# Substitutions in an antibody Fv modelled against the copper chaperone CopZ

The antibody covered a largely helical surface of CopZ, formed by two helical segments and their adjoining loops. All structures and changes in binding came from computation, and none was measured.

Target sequence: MTAETDTPQTTDSCCSPAGSCHGGAADVRIEPTAQTTAVYEVKGMTCGHCEGAVSSEIAEIAGVTSVEAVAATGQVTVTSEAPLTEEAVRAAVDEAGYELVGRTA

Starting Fv: VH: EVQLVQSGAEVKKPGSSVKVSCKASGYTFTGNIMHWVRQAPGQGLEWIGEIFVRSGKTNYNQKFKDRATLTVDKSTSTAYMELSSLRSEDTAVYYCAREIRVKPQGFALDIWGQGTLVTVSS VL: DIQMTQSPSSVSASVGDRVTITCKASQGVGNYLAWYQQKPGKSPKLLIYAGNNRGSGVPSRFSDSGSGTDFTLTISSLQPEDFATYFCQQLHDWPMTFGGGTKVEIK

Computed backbone of the complex, before any changes:
């Protein structure tokens, strides 16, 4: 028997095995996908509320896993599952009410 | 044309909860931040919190963090504020208000709902 | 929390008078300040924000000055419809606190 000790098939008609059954004894070690980090310069952030507005809009871009906006430097660090297009980041920054200068890293 | 229309007045007992709705029309709901503010009778304005409509991200006044919950339903362009464990001092008019941003930087609450009176009494 | 201290708490004035209302922040808020007018039984209405940006339909007799911690709303010639309560609000950092209000009454 292969190593499927963690998914016992009981007598109850639990889900059909259309990929929904699961046992839970074994540890699942799924490492996160590779991530990429980019740093952008954003003009006009001068307060804590400004950082929040920018961070919230960028966080809505598909694949973004973290955003850190720092008003003091104008830098916004974005971590994502795949590289983001500048167009997507610019749209989010513009929606927040600020201006994307460009990518610095 | 831009409007925020709130649900009607409520009378509640101490210890209960209230959920106030705020229906937006005449603008793109998901592009804005909604604030909630209350005013006890004869008193000033007190900021409760805000919700970023697109993401659902919230920021609360710490005074309300354990009792207030802000949510949105994007499909109906409606924001909600729920306040639990009500006390008599929660008797107030509750407002929703839309945030406007001014380039390069500035914020204000430019459109306010009509207010919802919540009365908490035994 | 940034505290907003508004003064006076009330003022009695006549039509045509110049009225000034002050708002002091406990720390610098840049120009992230807004002024609201509220009449009894009504919602607040935006007047001026972010360094003299005027709300829709707001008459030119309303003006704002100041930055950082000290702000002043001026009504240059009081009109009958200006009898109301006025609030400042900082929108620099959470929580977005208001001043205590200034009631402008007919003398």
């Amino acid at each position: 028997m292969t190593a499927e000790t963690d998914t016992p098939q009981t007598t109850d008609s639990c889900c059909s095995p259309a990929g929904s059954c699961h046992g839970g004894a074994a540890d699942v070690r799924i490492e996160p996908t590779a991530q990429t980090t980019a740093v952008y310069e954003v003009k006009g952030m001068t307060c804590g509320h400004c950082e929040g507005a920018v961070s919230s809009e960028i966080a809505e871009i598909a694949g973004v896993t973290s955003v850190e906006a720092v008003a003091a430097t104008g830098q916004v660090t974005v971590t994502s599952e795949a590289p983001l297009t500048e167009e997507a980041v610019r749209a989010a920054v513009d929606e927040a009410g600020y201006e994307l200068v460009g990518r610095t890293a | 044309e831009v409007q925020l229309v709130q649900s009607g007045a409520e009378v509640k007992k101490p210890g209960s909860s209230v959920k106030v709705s705020c229906k937006a029309s005449g603008y793109t709901f998901t592009g804005n931040i909604m604030h909630w503010v209350r005013q006890a009778p004869g008193q000033g304005l007190e900021w409760i919190g805000e919700i970023f409509v697109r993401s659902g991200k919230t920021n609360y006044n710490q005074k309300f963090k354990d009792r207030a919950t802000l949510t949105v339903d994007k499909s109906t362009s409606t924001a909600y504020m729920e306040l639990s464990s009500l006390r008599s001092e929660d008797t107030a008019v509750y407002y929703c208000a839309r945030e406007i941003r001014v380039k390069p930087q500035g914020f204000a609450l430019d459109i306010w709902g009509q207010g919802t009176l919540v009365t908490v009494s035994s | 929390d940034i505290q907003m201290t508004q003064s006076p708490s009330s003022v009695s004035a006549s039509v045509g008078d110049r009225v000034t209302i002050t708002c002091k922040a406990s720390q610098g808020v840049g120009n992230y300040l807004a002024w609201y007018q509220q009449k009894p039984g009504k919602s607040p209405k935006l007047l001026i924000y972010a360094g003299n940006n005027r709300g829709s339909g707001v008459p030119s007799r309303f003006s704002d000055s100041g930055s950082g911690t000290d702000f002043t709303l001026t009504i240059s010639s009081l009109q009958p419809e200006d009898f109301a309560t006025y609030f400042c609000q900082q929108l620099h950092d959470w929580p977005m606190t208001f001043g205590g209000g200034t009631k402008v009454e007919i003398k």

Numbering is sequential along each chain. Antibody residues are labelled heavy or light, and all others belong to the target. Each mutant was built on and compared with the working design, the best obtained up to that point.

## 1. Heavy R101Q

The heavy R101Q mutant was a weaker predicted binder than the starting design and was set aside. In CDR-H3, the arginine had rested against A96, whereas the glutamine could not be placed reliably, leaving the structural cause uncertain.

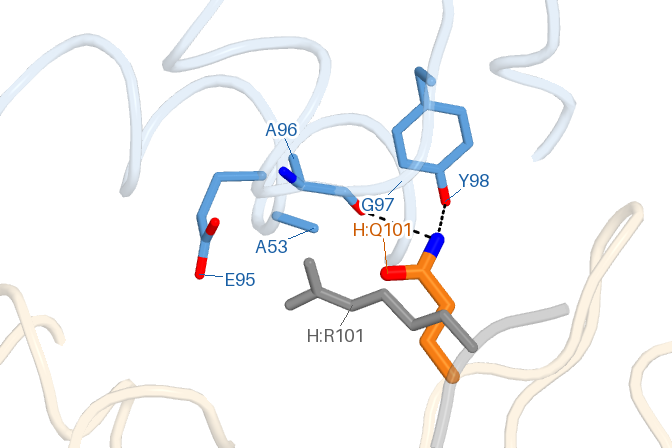
Heavy R101Q is shown near target A96, with the old side chain gray, the new one orange and target residues blue. These views use one predicted model apiece and draw its polar contacts as dashes; the text follows the consensus of the predictions, so the two can differ.

## 2. Heavy P104L and light W94Y

Under heavy P104L and light W94Y, predicted affinity went up, and both entered the working design. The CDR-H3 proline had only grazed G97 and Y98. Leucine lay against Y98 and target E99 and formed a main-chain hydrogen bond with G97, plausibly using the amide hydrogen that proline lacks.

In CDR-L3, tryptophan had covered G48, H49 and G52, while tyrosine touched only H49 and hydrogen-bonded to it. The pose shifted, and light H92 and light D93 lost hydrogen bonds to the target backbone. Neither substitution could be credited separately.

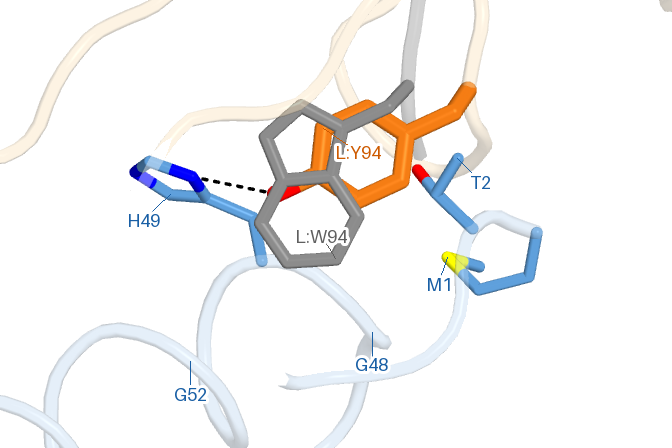
Light W94Y is shown with target G48, H49 and G52.

## 3. Heavy S55I and heavy K103T

The mutant carrying heavy S55I and heavy K103T looked like a worse binder in the predictions and was dropped. Isoleucine touched S56 but gave up the serine's hydrogen bond to it and contact with E60. Threonine exchanged the lysine's salt bridge with D94 for a hydrogen bond to the A96 backbone. The salt bridge from heavy R54 to E95 and the bond from heavy L104 to G97 also disappeared, suggesting a cumulative cost from lost polar contacts.

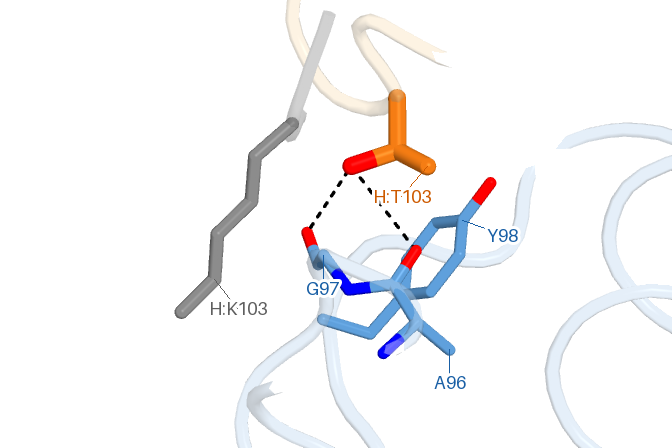
Heavy K103T is shown with target A96, G97 and Y98, the old binder superimposed on the new pose.

## 4. Heavy F52Y

Heavy F52Y made the modelled hold on CopZ neither tighter nor looser, and phenylalanine was retained. Either ring at this CDR-H2 position lay against G52, A53 and S56. Tyrosine lost contact with H49 but hydrogen-bonded to the A53 backbone, and light H92 and light D93 recovered their bonds, without net benefit.

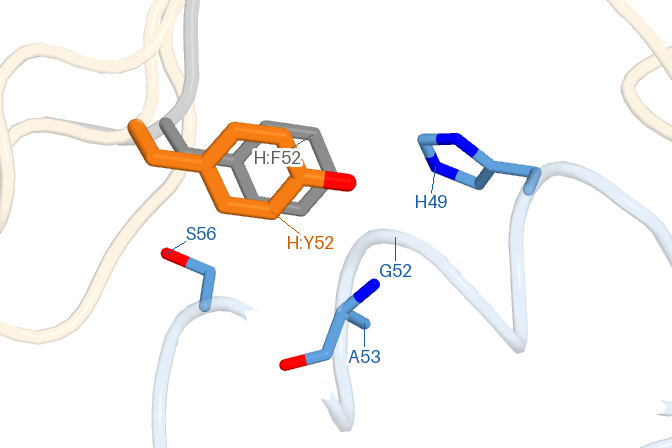
Heavy F52Y is shown with target H49, G52, A53 and S56.

## 5. Heavy K57M

With heavy K57M, the antibody was predicted to bind more readily, and the substitution was kept. The CDR-H2 lysine had made no persistent contact, whereas methionine settled against G52 and S56, and light Y94 reached G48. A flexible, uncharged side chain may have fitted these small helical residues better.

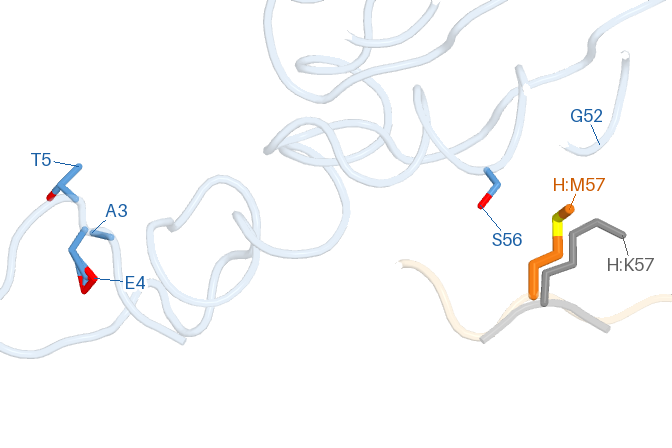
Heavy K57M is shown with target G52, S56 and A3 to T5.

## 6. Light Y32H

Computed binding after light Y32H moved neither up nor down, so tyrosine stayed. Histidine preserved this CDR-L1 residue's hydrogen bond to T46 and its packing with T46 and C47, losing C50. Elsewhere, three heavy-chain residues lost contact with H49 while others gained contacts. The smaller ring appeared to be an adequate replacement.

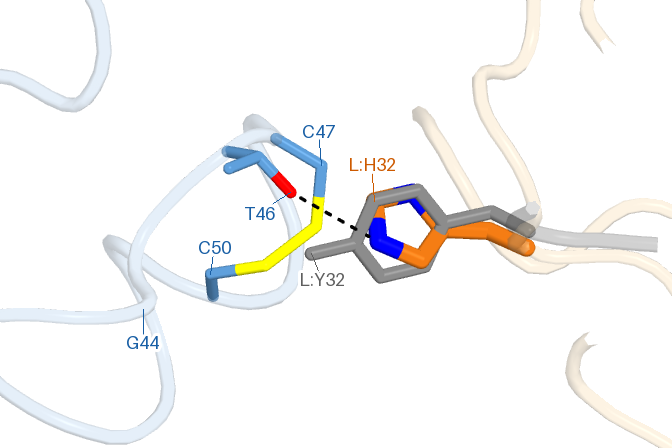
Light Y32H is shown with target T46, C47 and C50.

## 7. Heavy F52Y and light Y32N

Combining heavy F52Y with light Y32N gave a weaker predicted binder than the working design, and neither was kept. The new tyrosine again traded H49 contact for a bond to the A53 backbone. Asparagine still hydrogen-bonded to T46 but lost the packing against T46, C47 and C50. Because heavy F52Y had earlier been neutral, asparagine was the likelier cause.

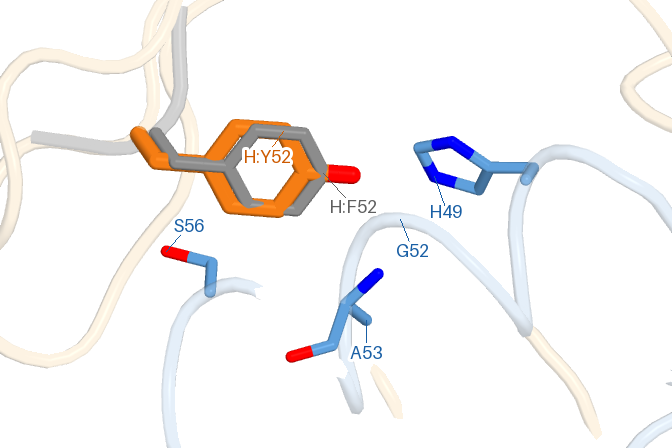
Heavy F52Y in the double mutant is shown with target H49, G52, A53 and S56.

## 8. Heavy E50L

Under heavy E50L, predicted affinity rose sharply, and leucine joined the working design. The CDR-H2 glutamate had hydrogen-bonded to H49, which leucine scarcely reached, so the direct contacts did not explain the gain. One possibility was that burying the carboxylate had cost more in lost hydration than its bond repaid. Elsewhere, heavy F107 gained contact with C50, heavy R54 packed against E95 and light H92 regained its main-chain bond with H49, although heavy I33 and light Y94 each lost a contact.

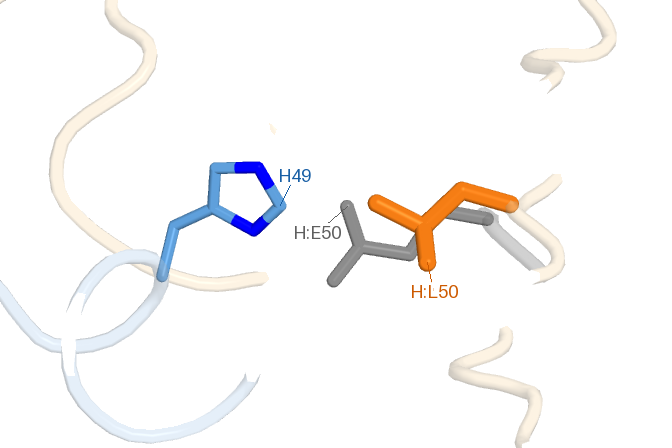
Heavy E50L is shown with target H49.

## 9. Heavy F52S

The heavy F52S mutant looked like a far worse binder in the model and was discarded. Phenylalanine had spanned H49, G52, A53 and S56, whereas serine offered only a hydrogen bond to S56. Glycine and alanine leave a helix surface exposed, and a broad ring probably covered it as serine could not.

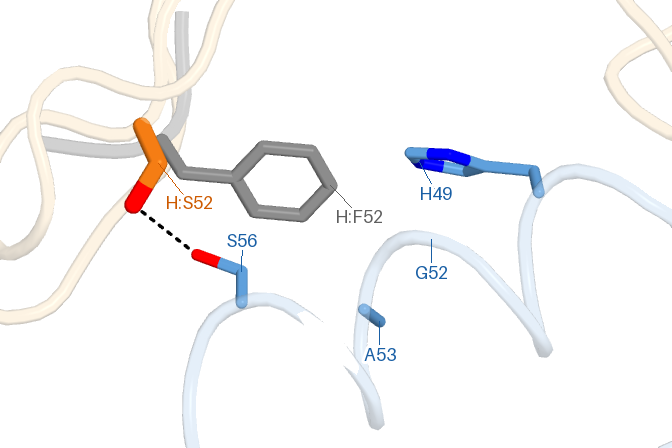
Heavy F52S is shown with target H49, G52, A53 and S56.

## 10. Heavy F52I

Heavy F52I left the predicted hold much looser and was not kept. Of the ring's partners, isoleucine retained only S56, and light H92 and light D93 lost bonds to the target backbone. Hydrophobicity alone thus seemed insufficient. Together with the tolerance of tyrosine, this pointed to a need for a flat aromatic side chain.

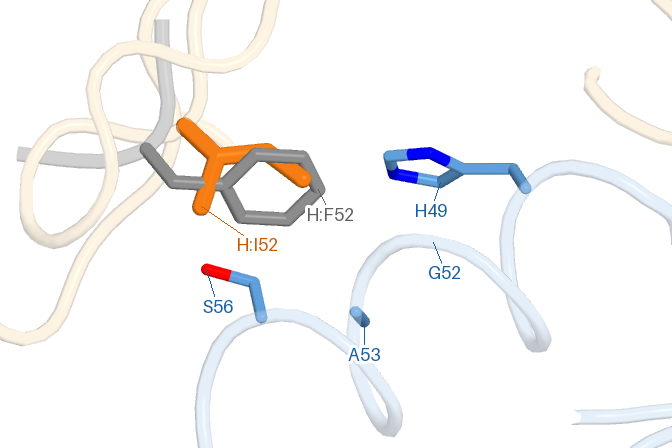
Heavy F52I is shown with target H49, G52, A53 and S56.

## 11. Light Y32N

Carrying light Y32N alone, the antibody was expected to bind less readily, and tyrosine was retained. The hydrogen bond to T46 survived, but packing against T46, C47 and C50 vanished, with no changes elsewhere. Since histidine had been tolerated, a ring lying on T46 and C47 appeared to supply something the bond alone could not.

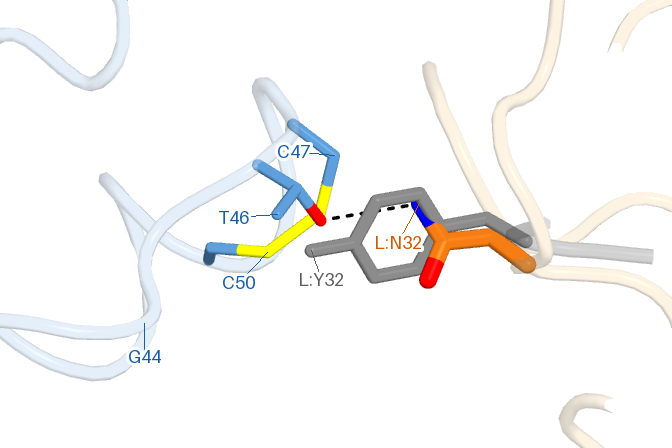
Light Y32N is shown with target T46, C47 and C50.

## 12. Heavy F107S and light Y94A

Modelled binding after heavy F107S and light Y94A moved steeply downward, and both were rejected. The CDR-H3 phenylalanine had contacted C47, H49 and C50, while serine merely brushed H49. Alanine lost the tyrosine's hydrogen bond and packing with H49, and light Y32 disengaged from T46. Opening the aromatic enclosure around H49 probably caused the decline, although the two contributions were not separated.

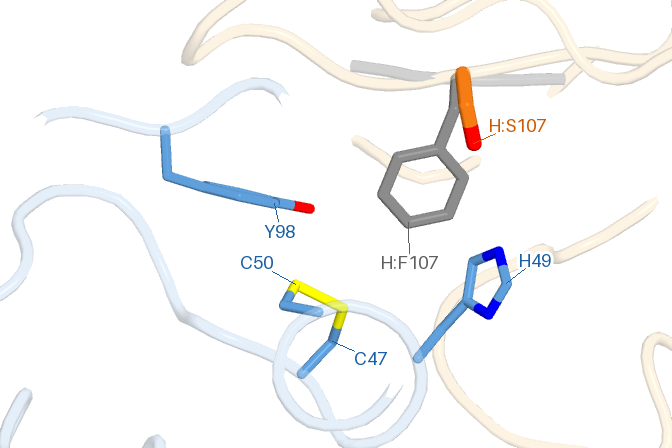
Heavy F107S is shown with target C47, H49, C50 and Y98.

## 13. Heavy V102I and light M96F

The mutant with heavy V102I and light M96F was a much weaker predicted binder and was set aside. Neither valine nor isoleucine engaged the target consistently, and both methionine and phenylalanine touched H49, so direct contacts offered little explanation. Added bulk may have disturbed neighbours, since heavy R54, heavy R101 and heavy F107 lost packing with E95, A96 and C47, respectively.

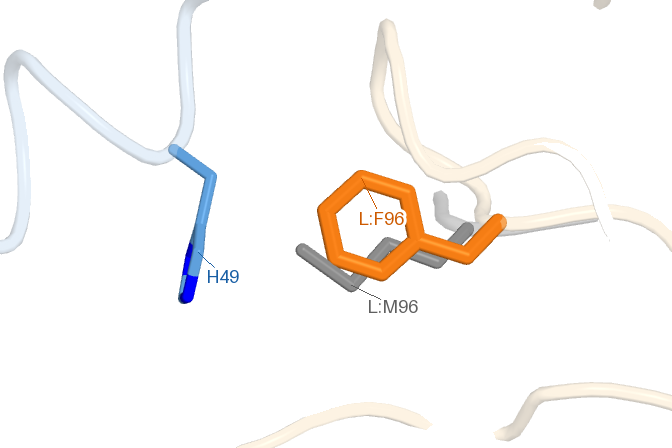
Light M96F is shown with target H49.

## 14. Heavy M57D

Under heavy M57D, computed affinity held steady, and methionine remained. Aspartate replaced packing against S56 with a hydrogen bond to it. The earlier advantage over lysine therefore seemed to reflect engagement of S56 or removal of a positive charge more than hydrophobicity.

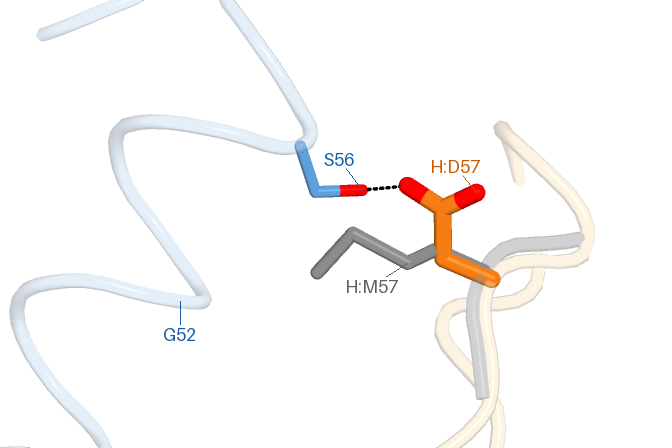
Heavy M57D is shown with target G52 and S56.

## 15. Heavy R54K and light Y32A

With heavy R54K and light Y32A, the mutant looked like a far worse binder in the predictions and was dropped. Lysine kept the arginine's salt bridge with E57 and contact with E60, but lost its salt bridge and packing with E95. Alanine preserved none of the tyrosine's contacts with T46, C47 and C50. Both losses plausibly mattered, but neither substitution was tested alone.

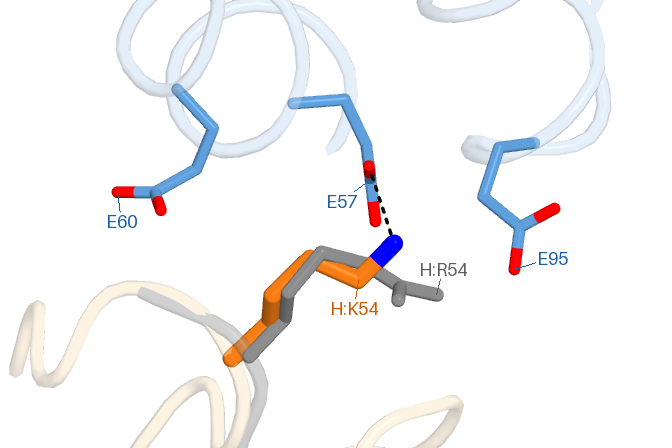
Heavy R54K is shown with target E57, E60 and E95.

## Final design and interface preferences

The best design carried heavy E50L, heavy K57M, heavy P104L and light W94Y. It was predicted to bind far better than the starting Fv, with a confidently modelled interface.

Final Fv: VH: EVQLVQSGAEVKKPGSSVKVSCKASGYTFTGNIMHWVRQAPGQGLEWIGLIFVRSGMTNYNQKFKDRATLTVDKSTSTAYMELSSLRSEDTAVYYCAREIRVKLQGFALDIWGQGTLVTVSS VL: DIQMTQSPSSVSASVGDRVTITCKASQGVGNYLAWYQQKPGKSPKLLIYAGNNRGSGVPSRFSDSGSGTDFTLTISSLQPEDFATYFCQQLHDYPMTFGGGTKVEIK

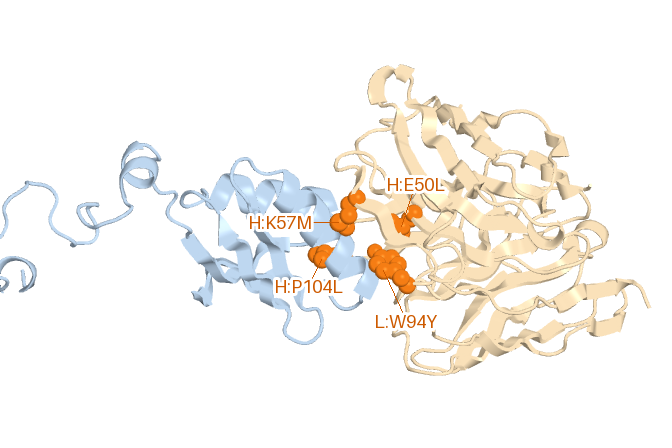
The final complex is shown with CopZ pale blue, the antibody pale orange and side chains that differ from the start as orange spheres.

The predictions favored rings against the target stretch from T46 to S56: phenylalanine or tyrosine at heavy 52, and tyrosine or histidine at light 32. In the preferred arrangement, H49 was enclosed by heavy F107, light Y94 and light M96 and hydrogen-bonded by heavy E99 and light Y94, while light H92 and light D93 bonded to the nearby backbone. Leucine was strongly favored over glutamate at heavy 50, and either methionine or aspartate served at heavy 57. Heavy R54 and heavy K103 met the acidic E57, E95 and D94, heavy R101 lay on A96, and heavy L104 paired with the G97 backbone.

The predictions disfavored removing the ring at heavy 52 or light 32 and placing glutamine at heavy 101. On the less certain evidence of paired substitutions, they also disfavored giving up the salt bridges, stripping aromatic side chains from around H49, or adding bulk beside it.